# Mutating a minibinder against a putative pre-16S rRNA nuclease

The target is a bacterial putative pre-16S rRNA nuclease.

Target sequence: MRYLGIDFGLKRIGLAISDESNKIAFGLNTLENRGPKDFFNNIKLLINKYNISKIVIGFPTNMDGTPGNLSRELSKFIDTLKKIPEVEIITWDERLTSVEGGKIARELGKKDKGTIDRIAATLILQSYLDYINRLTTPEGPSTL

Starting binder sequence: DKKEEKLLIRFYEFMMRKFMERLEELVEELEKASSPKEYKRKLKQINDLFKAIEEFYEYMEKELKKVRAQ

The predicted pose of the binder on its target:
Amino acid sequence: MRYLGIDFGLKRIGLAISDESNKIAFGLNTLENRGPKDFFNNIKLLINKYNISKIVIGFPTNMDGTPGNLSRELSKFIDTLKKIPEVEIITWDERLTSVEGGKIARELGKKDKGTIDRIAATLILQSYLDYINRLTTPEGPSTL
Amino acid sequence: DKKEEKLLIRFYEFMMRKFMERLEELVEELEKASSPKEYKRKLKQINDLFKAIEEFYEYMEKELKKVRAQ
Repeated sequence: MRYLGIDFGLKRIGLAISDESNKIAFGLNTLENRGPKDFFNNIKLLINKYNISKIVIGFPTNMDGTPGNLSRELSKFIDTLKKIPEVEIITWDERLTSVEGGKIARELGKKDKGTIDRIAATLILQSYLDYINRLTTPEGPSTL
Repeated sequence: DKKEEKLLIRFYEFMMRKFMERLEELVEELEKASSPKEYKRKLKQINDLFKAIEEFYEYMEKELKKVRAQ
């Protein structure tokens, strides 16, 4: 069972997929954001193609820290995804990631998302994979 | 611009380290494979990783050229 990473945007939606062992993330082609119904249909196709059991969605941050159009639009898309049985939906704060991955993600979050959508989705998913793999190491969860 | 180029290079380096670490893991697992079925499964995982690395390299090369042409 694989995991899907999503970087939600008003114009485009970045996508990434894990390997079969959920260790490494790969970027996928982006989707145009044509609304929740189109998004839902495309995600269902991906779920079937890759046998996806978990969807990791980057937590949207406004530059001033307030909810905006992005957060409300994302909520509609998340509500659609919750209708899919047997798929876990995770909102993920990439600041909880590995040191290097988290530094890159924070710098990307300061940029216009229209330029680097595929990279953002890859980092979101990779940071989550790094986190869960630390929880399963013989050393246990690392100190945050 | 230069900040965007630097960010792309850092992302490339970060992901390449992840790919190489994964490849090392898969090679070790392949060496320890105890059945023909397990061996074939690990070879497929290694081949899939190389395909993903090739696609990643091509994508990053395109993005870097765009940034440098500006």

All structures described here, and all gains, losses and ties in binding, are computed rather than measured.

## Round 1: Y59W

Problem: What is the predicted effect on binding of Y59W, in the binder's second helix?

Solution: Positive. Tyrosine rests against target R118, while tryptophan also reaches target I119. The larger ring probably covers more nonpolar surface on this target helix. Elsewhere, binder M15 replaces F14 against target Q126, and salt bridges to target D19 and K23 disappear. The variant becomes the working design.

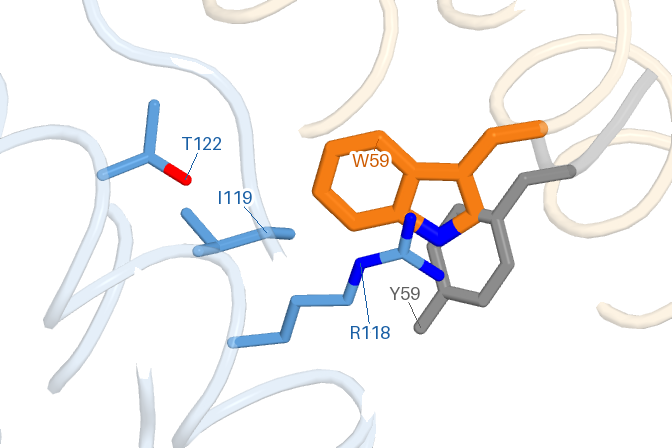
Y59W beside target R118, I119 and T122, with the old side chain gray, the new one orange and target residues blue. Here and below, any dashes link polar atoms that lie close in one sampled model; a bond that most other predictions lack is treated as absent in the text.

## Round 2: K44S, Q45L and D48E

Problem: Would a variant with K44S, Q45L and D48E, all in the second helix, be expected to bind less well than the working design?

Solution: No, it is predicted to bind better. Binder S44 gives up a salt bridge to target E20, and L45 trades a hydrogen bond to target S21 for packing against E20 and S21. Binder E48, longer than aspartate, reaches a salt bridge with target R2 and a hydrogen bond to the E20 backbone. These may offset its closeness to the target's acidic D19 and E20, though no mutation can be credited alone. All three are carried forward.

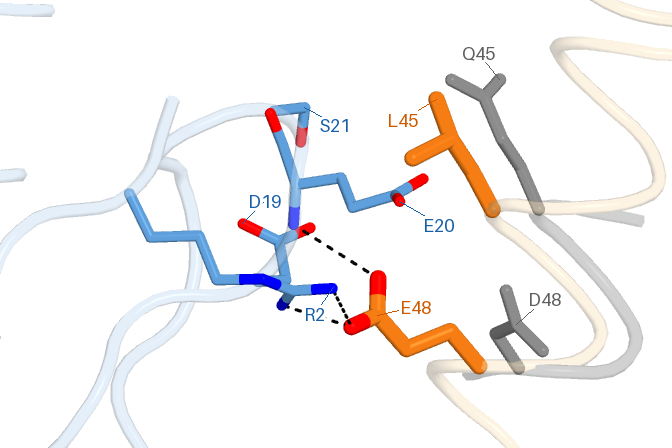
D48E and Q45L with target R2, D19, E20 and S21.

## Round 3: F19W

Problem: Is the binder's predicted affinity improved by F19W, in its first helix?

Solution: It appears not; modelled binding worsens. Phenylalanine lies against target I24, and tryptophan adds target F26. The added contact does not explain the loss, although the bulkier ring may fit awkwardly. F19 stays.

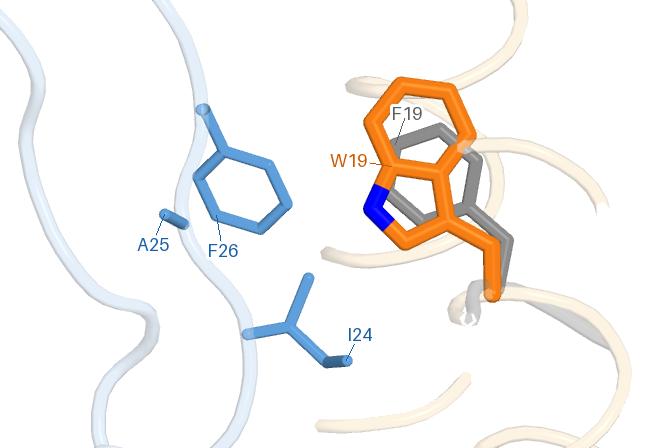
F19W near target I24, A25 and F26.

## Round 4: E48R

Problem: Does E48R, in the second helix, give enhanced predicted affinity over the working design?

Solution: No, diminished. Arginine pairs with target E20, as might be expected beside an acidic loop. However, it loses glutamate's salt bridge to target R2, its packing against D19 and its hydrogen bond to the E20 backbone. Those interactions seem to be worth more than matching the loop's charge, and E48 is retained.

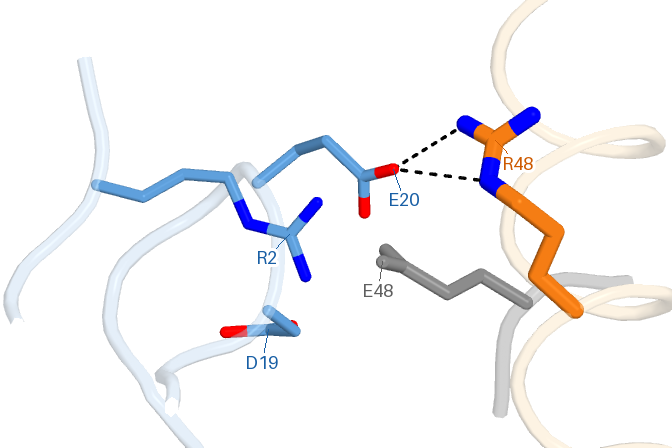
E48R with target R2, D19 and E20.

## Round 5: R10K and W59K

Problem: Do R10K in the first helix and W59K in the second compromise predicted binding?

Solution: Yes, severely. Binder K10 still touches target I104 but lacks arginine's salt bridge to E100. Binder K59 hydrogen-bonds to the backbone of target G27, but leaves T115 and I119 and brings positive charge next to R118. Binder E63 also loses target T115. Removing the large ring is a plausible cause, though its share is not isolated. Neither mutation is kept.

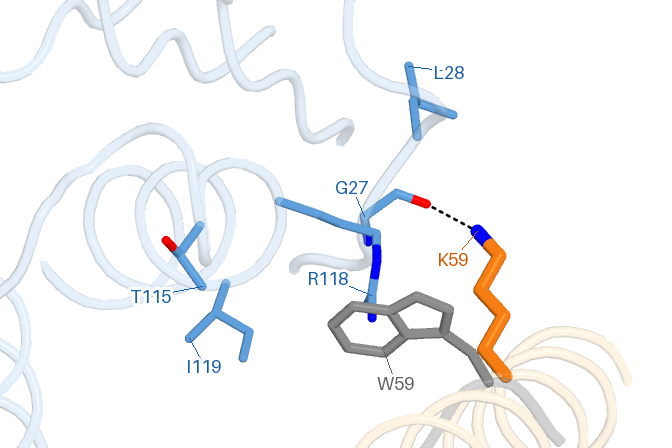
W59K among target G27, T115, R118 and I119.

## Round 6: L7D and E63S

Problem: How do L7D in the first helix and E63S in the second affect predicted binding?

Solution: Negatively. Binder L7 nestles against target E107 and L108, whereas aspartate only grazes E107, and a short acid is a poor chemical match for either. Binder S63 loses glutamate's hydrogen bond to target T115 and scarcely reaches that residue. Either loss could be responsible, and the pair is dropped.

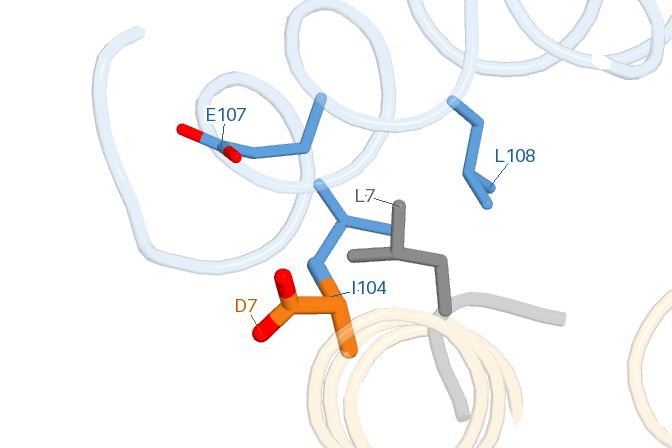
L7D beside target I104, E107 and L108.

## Round 7: W59Q

Problem: Would the W59Q variant, altered in the second helix, be expected to bind less well than the working design?

Solution: Yes, far less well. Glutamine keeps contact with target R118 but not T115 or I119. Binder E63 exchanges its hydrogen bond to target T115 for a salt bridge with R118. Since a neutral replacement does so much harm alone, charge repulsion is not needed to explain round 5. The position seems to need a broad aromatic surface, and W59 stays.

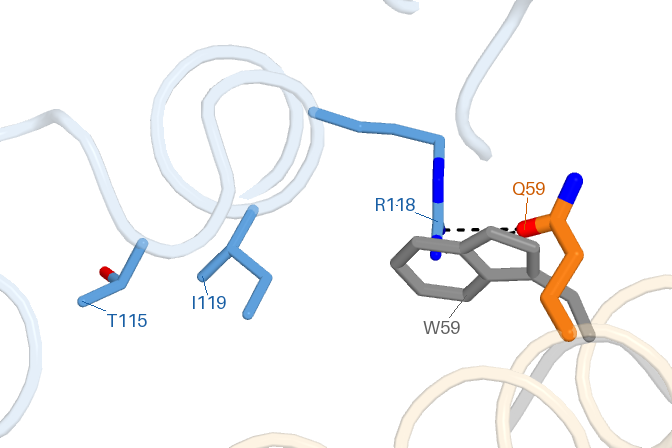
W59Q with target T115, R118 and I119.

## Round 8: R41L

Problem: Is the binder's modelled affinity improved by R41L, in the second helix?

Solution: It appears not; the prediction hardly changes. Neither arginine nor leucine makes a lasting contact with the target in this comparison, so the swap probably has little to act on. The working design keeps R41.

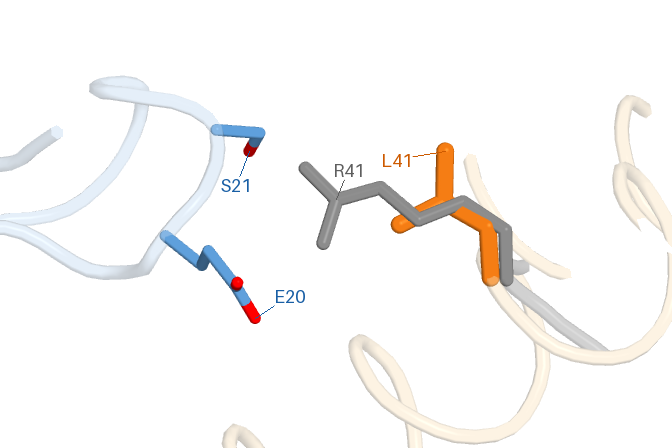
R41L with target E20 and S21.

## Round 9: Y39K and A52I

Problem: Does a variant with Y39K and A52I, both in the second helix, show enhanced predicted affinity?

Solution: Yes, enhanced. Binder position 39 has no stable target contact before or after. At binder position 52, alanine touches only target F26, while isoleucine extends to D19 and I24 as well. Binder L49 also settles against target I24. Better filling of this largely nonpolar patch is the likely explanation, though A52I is not tested alone. Both mutations join the working design.

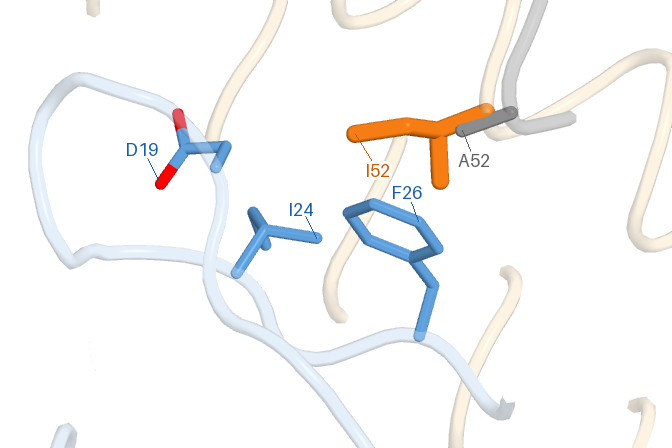
A52I with target D19, I24 and F26.

## Round 10: L7H and F11K

Problem: Do L7H and F11K, both in the first helix, compromise predicted binding?

Solution: Yes, drastically. In the working design, binder L7 meets target L108, and F11 sits against target I119, T122 and L123. The variant cannot be placed reliably on the target, so its contacts are unknown. Polar or charged groups presumably suit this hydrophobic surface poorly. Both mutations are discarded.

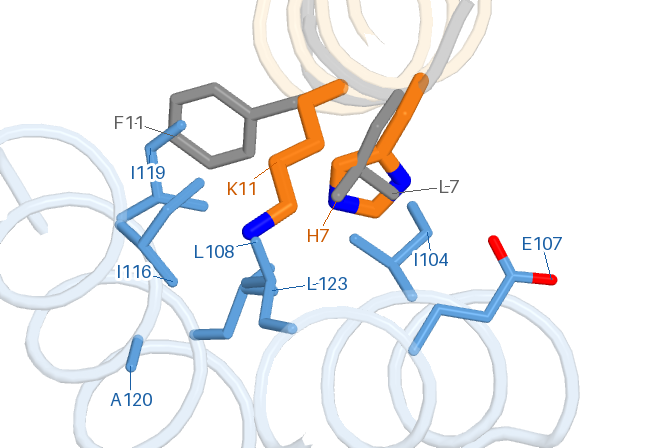
F11K and L7H, laid onto the earlier design's pose, near target I104, L108, I119 and L123.

## Round 11: K18R, F19R and E48T

Problem: What is the predicted effect on binding of K18R and F19R in the first helix, with E48T in the second?

Solution: Strongly negative. Binder R18 preserves lysine's contact with target Q126 and its salt bridge to D130. Binder R19 stays against target I24 and adds a hydrogen bond to the A25 backbone, but puts a charge beside nonpolar residues. Binder T48 loses all of glutamate's contacts, and binder R41 loses a salt bridge that it now makes to target E20 in the working design. Positions 19 and 48 are the likelier causes. None of the mutations is kept.

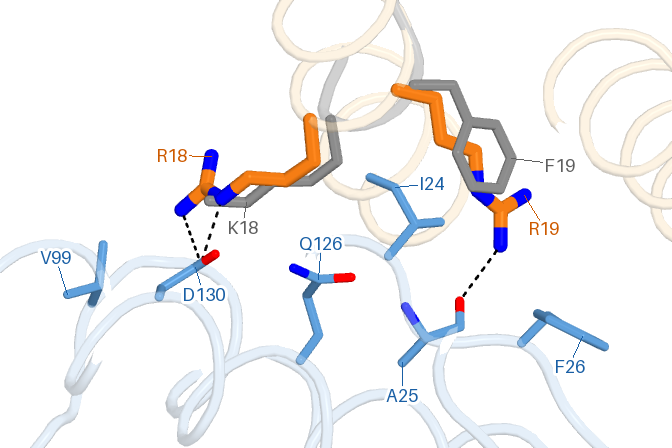
K18R and F19R with target I24, A25, Q126 and D130.

## Round 12: F11Y, F19Y and R22Q

Problem: Would a variant with F11Y, F19Y and R22Q, all in the first helix, be expected to bind less well?

Solution: No, about as well. Both tyrosines preserve the phenylalanines' contacts, and binder Y19 adds a hydrogen bond to the backbone of target A25. Binder Q22 remains against target K23 and I24, losing a hydrogen bond to S21 but also the like-charge approach to K23. Small gains and losses may cancel, and the working design stands.

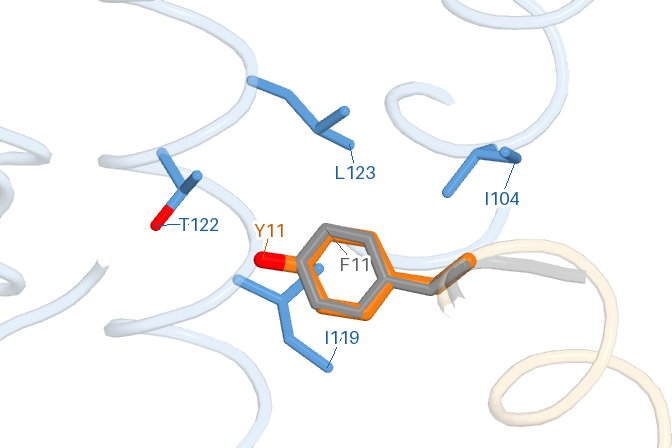
F11Y with target I104, I119, T122 and L123.

## Round 13: E4Q, R22L and E48D

Problem: Is predicted binding improved by E4Q and R22L in the first helix, with E48D in the second?

Solution: It appears not; it worsens. Binder Q4 loses the salt bridge to target K113, and L22 keeps its packing but loses the hydrogen bond to target S21. Binder D48 still pairs with target R2, yet misses the E20 backbone while staying near that residue's negative charge. The cost may be spread over these polar losses, and the set is dropped.

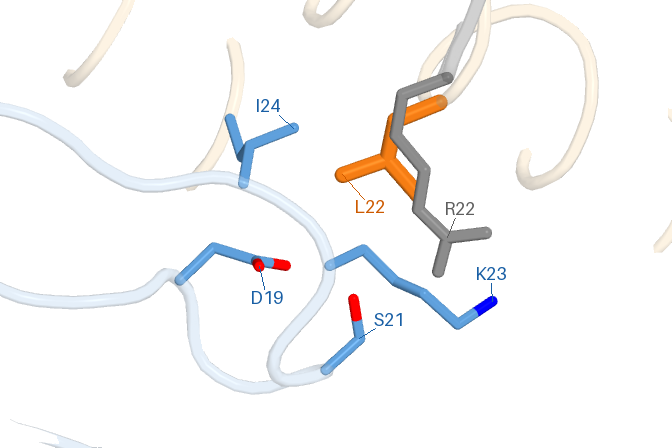
R22L beside target S21, K23 and I24.

## Round 14: R10Y

Problem: Does R10Y, in the first helix, give enhanced predicted affinity?

Solution: No, comparable. In the working design, arginine touches target I104 and pairs with E107. Tyrosine instead hydrogen-bonds to target S98 and lies along E100, G101 and I104. Binder F14 meanwhile loses target G101 and I104, so the new ring may simply take over surface that was already covered. R10 stays.

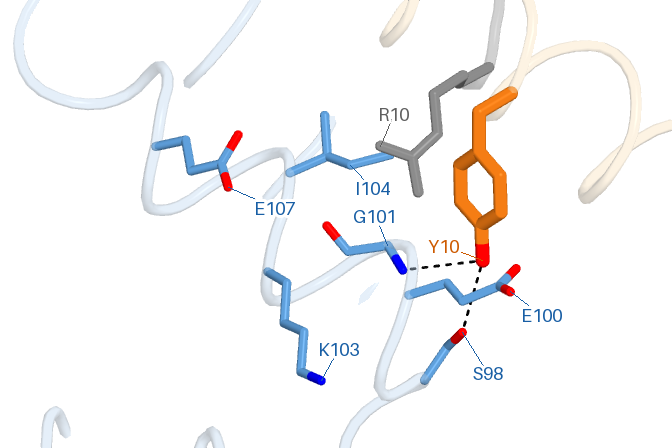
R10Y among target S98, E100, G101, I104 and E107.

## Round 15: E25K, E48D and I52N

Problem: Does E25K in the first helix, with E48D and I52N in the second, compromise predicted binding?

Solution: Yes, it does. Binder position 25 has no lasting contact either way. Binder D48 here loses both target R2 and the backbone hydrogen bond, while remaining near E20's charge. Polar N52 keeps only target F26, and binder L49 loses target I24. This undoes contacts gained in rounds 2 and 9, which probably explains the decline. The working design is unchanged.

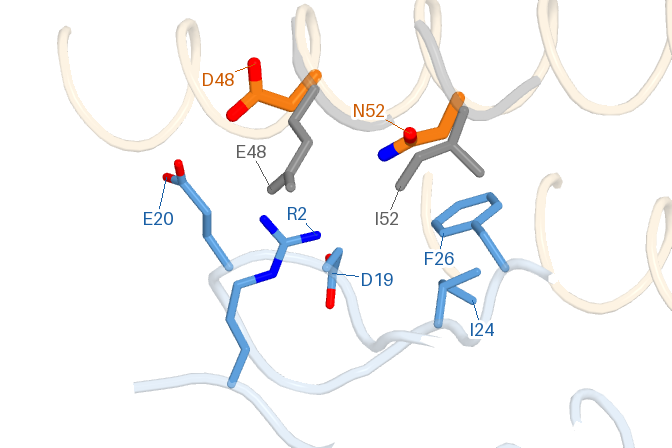
E48D and I52N with target R2, D19, E20, I24 and F26.

## Round 16: E4A, E48R and E63D

Problem: What is the predicted effect on binding of E4A in the first helix, with E48R and E63D in the second?

Solution: Strongly negative. Binder A4 cannot pair with target K113, and R48 again exchanges glutamate's interactions for a salt bridge to target E20. Binder D63 gains a salt bridge to target R118 but loses the hydrogen bond to T115. E48R is already unfavorable alone, and the other mutations may deepen the loss. None is carried forward.

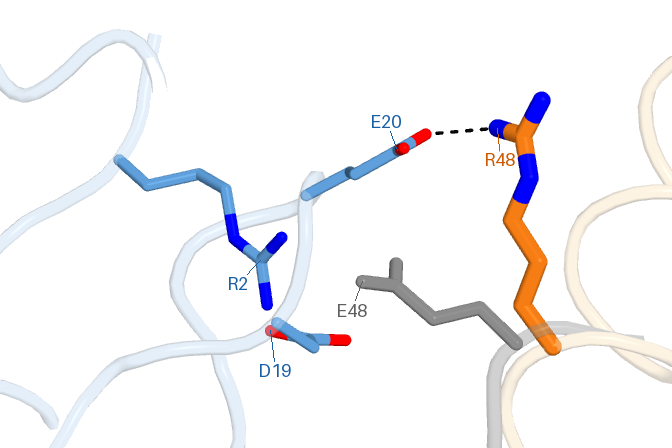
E48R beside target R2, D19 and E20.

## Round 17: L7I and F11Y

Problem: Would a variant with L7I and F11Y, both in the first helix, be expected to bind less well?

Solution: No, about as well. Binder I7 keeps target L108 and also touches E107, while Y11 retains target I119, T122 and L123. Unlike the mutations of round 10, these preserve an aliphatic side chain and a six-membered aromatic ring, which seems to be enough. L7 and F11 remain.

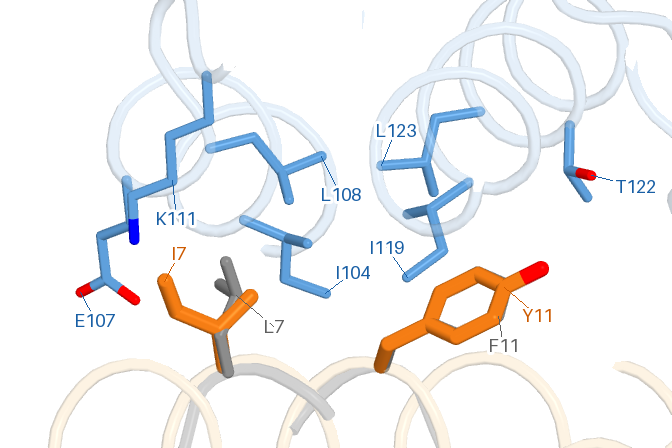
F11Y and L7I with target E107, L108, I119, T122 and L123.

## Round 18: R22K and E63L

Problem: Is predicted binding improved by R22K in the first helix and E63L in the second?

Solution: It appears not; it worsens sharply. Binder K22 loses the hydrogen bond to target S21 but remains near K23's positive charge. Binder L63 leaves target T115 and only brushes I119. Binder W59 loses T115 too, and salt bridges to target K113 and E107 disappear. Since the S21 bond seems dispensable in round 12, position 63 is the stronger suspect, though it is not isolated. Both mutations are dropped.

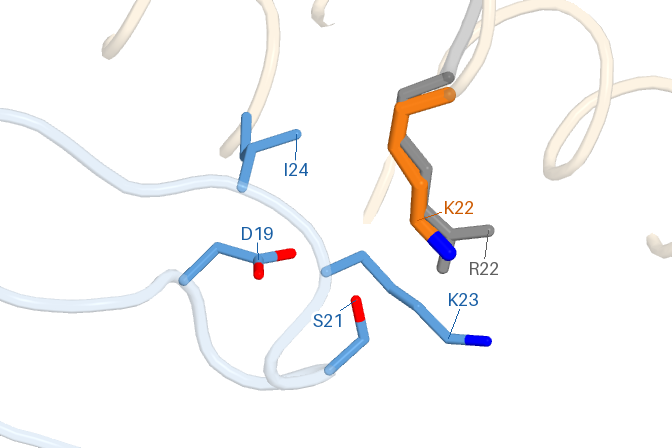
R22K with target S21, K23 and I24.

## Round 19: E4M, F14Y and S34K

Problem: Does a variant with E4M and F14Y in the first helix, plus S34K in the binder's loop, show enhanced predicted affinity?

Solution: No, comparable. Binder M4 trades the salt bridge with target K113 for packing against T115 and I116, perhaps an even exchange. Binder Y14 covers target E100, G101, I104 and L123 just as phenylalanine does, and position 34 makes no persistent contact. The working design is retained.

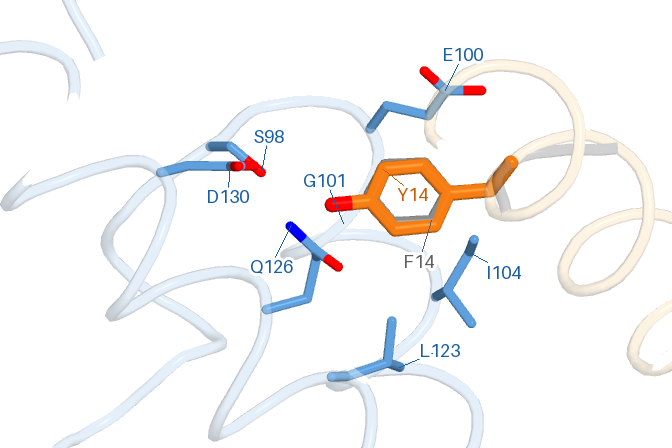
F14Y among target E100, G101, I104 and L123.

## The resulting design

The best design is that of round 9, carrying Y39K, K44S, Q45L, D48E, A52I and Y59W. It is predicted to bind far better than the starting binder, with a confidently modelled interface.

Final binder sequence: DKKEEKLLIRFYEFMMRKFMERLEELVEELEKASSPKEKKRKLSLINELFKIIEEFYEWMEKELKKVRAQ

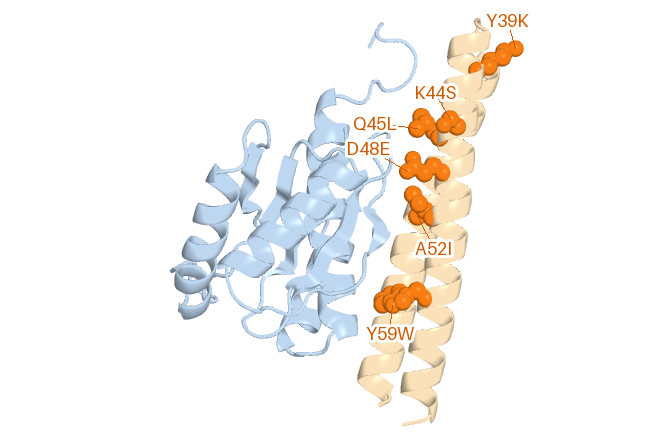
The final complex, with the target pale blue, the binder pale orange and side chains that differ from the start as orange spheres.

## What this target wants from a binder

On the binder's first helix, the predictions favor an aliphatic residue at 7 against target L108, and phenylalanine or tyrosine at 11 and 14 over the surface around target I104, I119 and L123. Position 19, against target I24, suits the same rings better than tryptophan. Binder K18 adds a salt bridge to target D130, while positions 4 and 10 appear to accept either salt bridges or packing.

On the second helix, the predictions favor tryptophan at 59 against target T115, R118 and I119, and isoleucine at 52 against target I24 and F26. They also favor glutamate at 48, which reaches target R2 and the E20 backbone, and at 63, which hydrogen-bonds to target T115. The evidence for positions 52 and 63 comes only from combined mutations.

The predictions argue against polar or charged replacements for the binder's hydrophobic anchors, and against shortening E48 or reversing its charge. A new salt bridge or an extra contact is no assurance of better modelled binding, especially when it displaces existing interactions.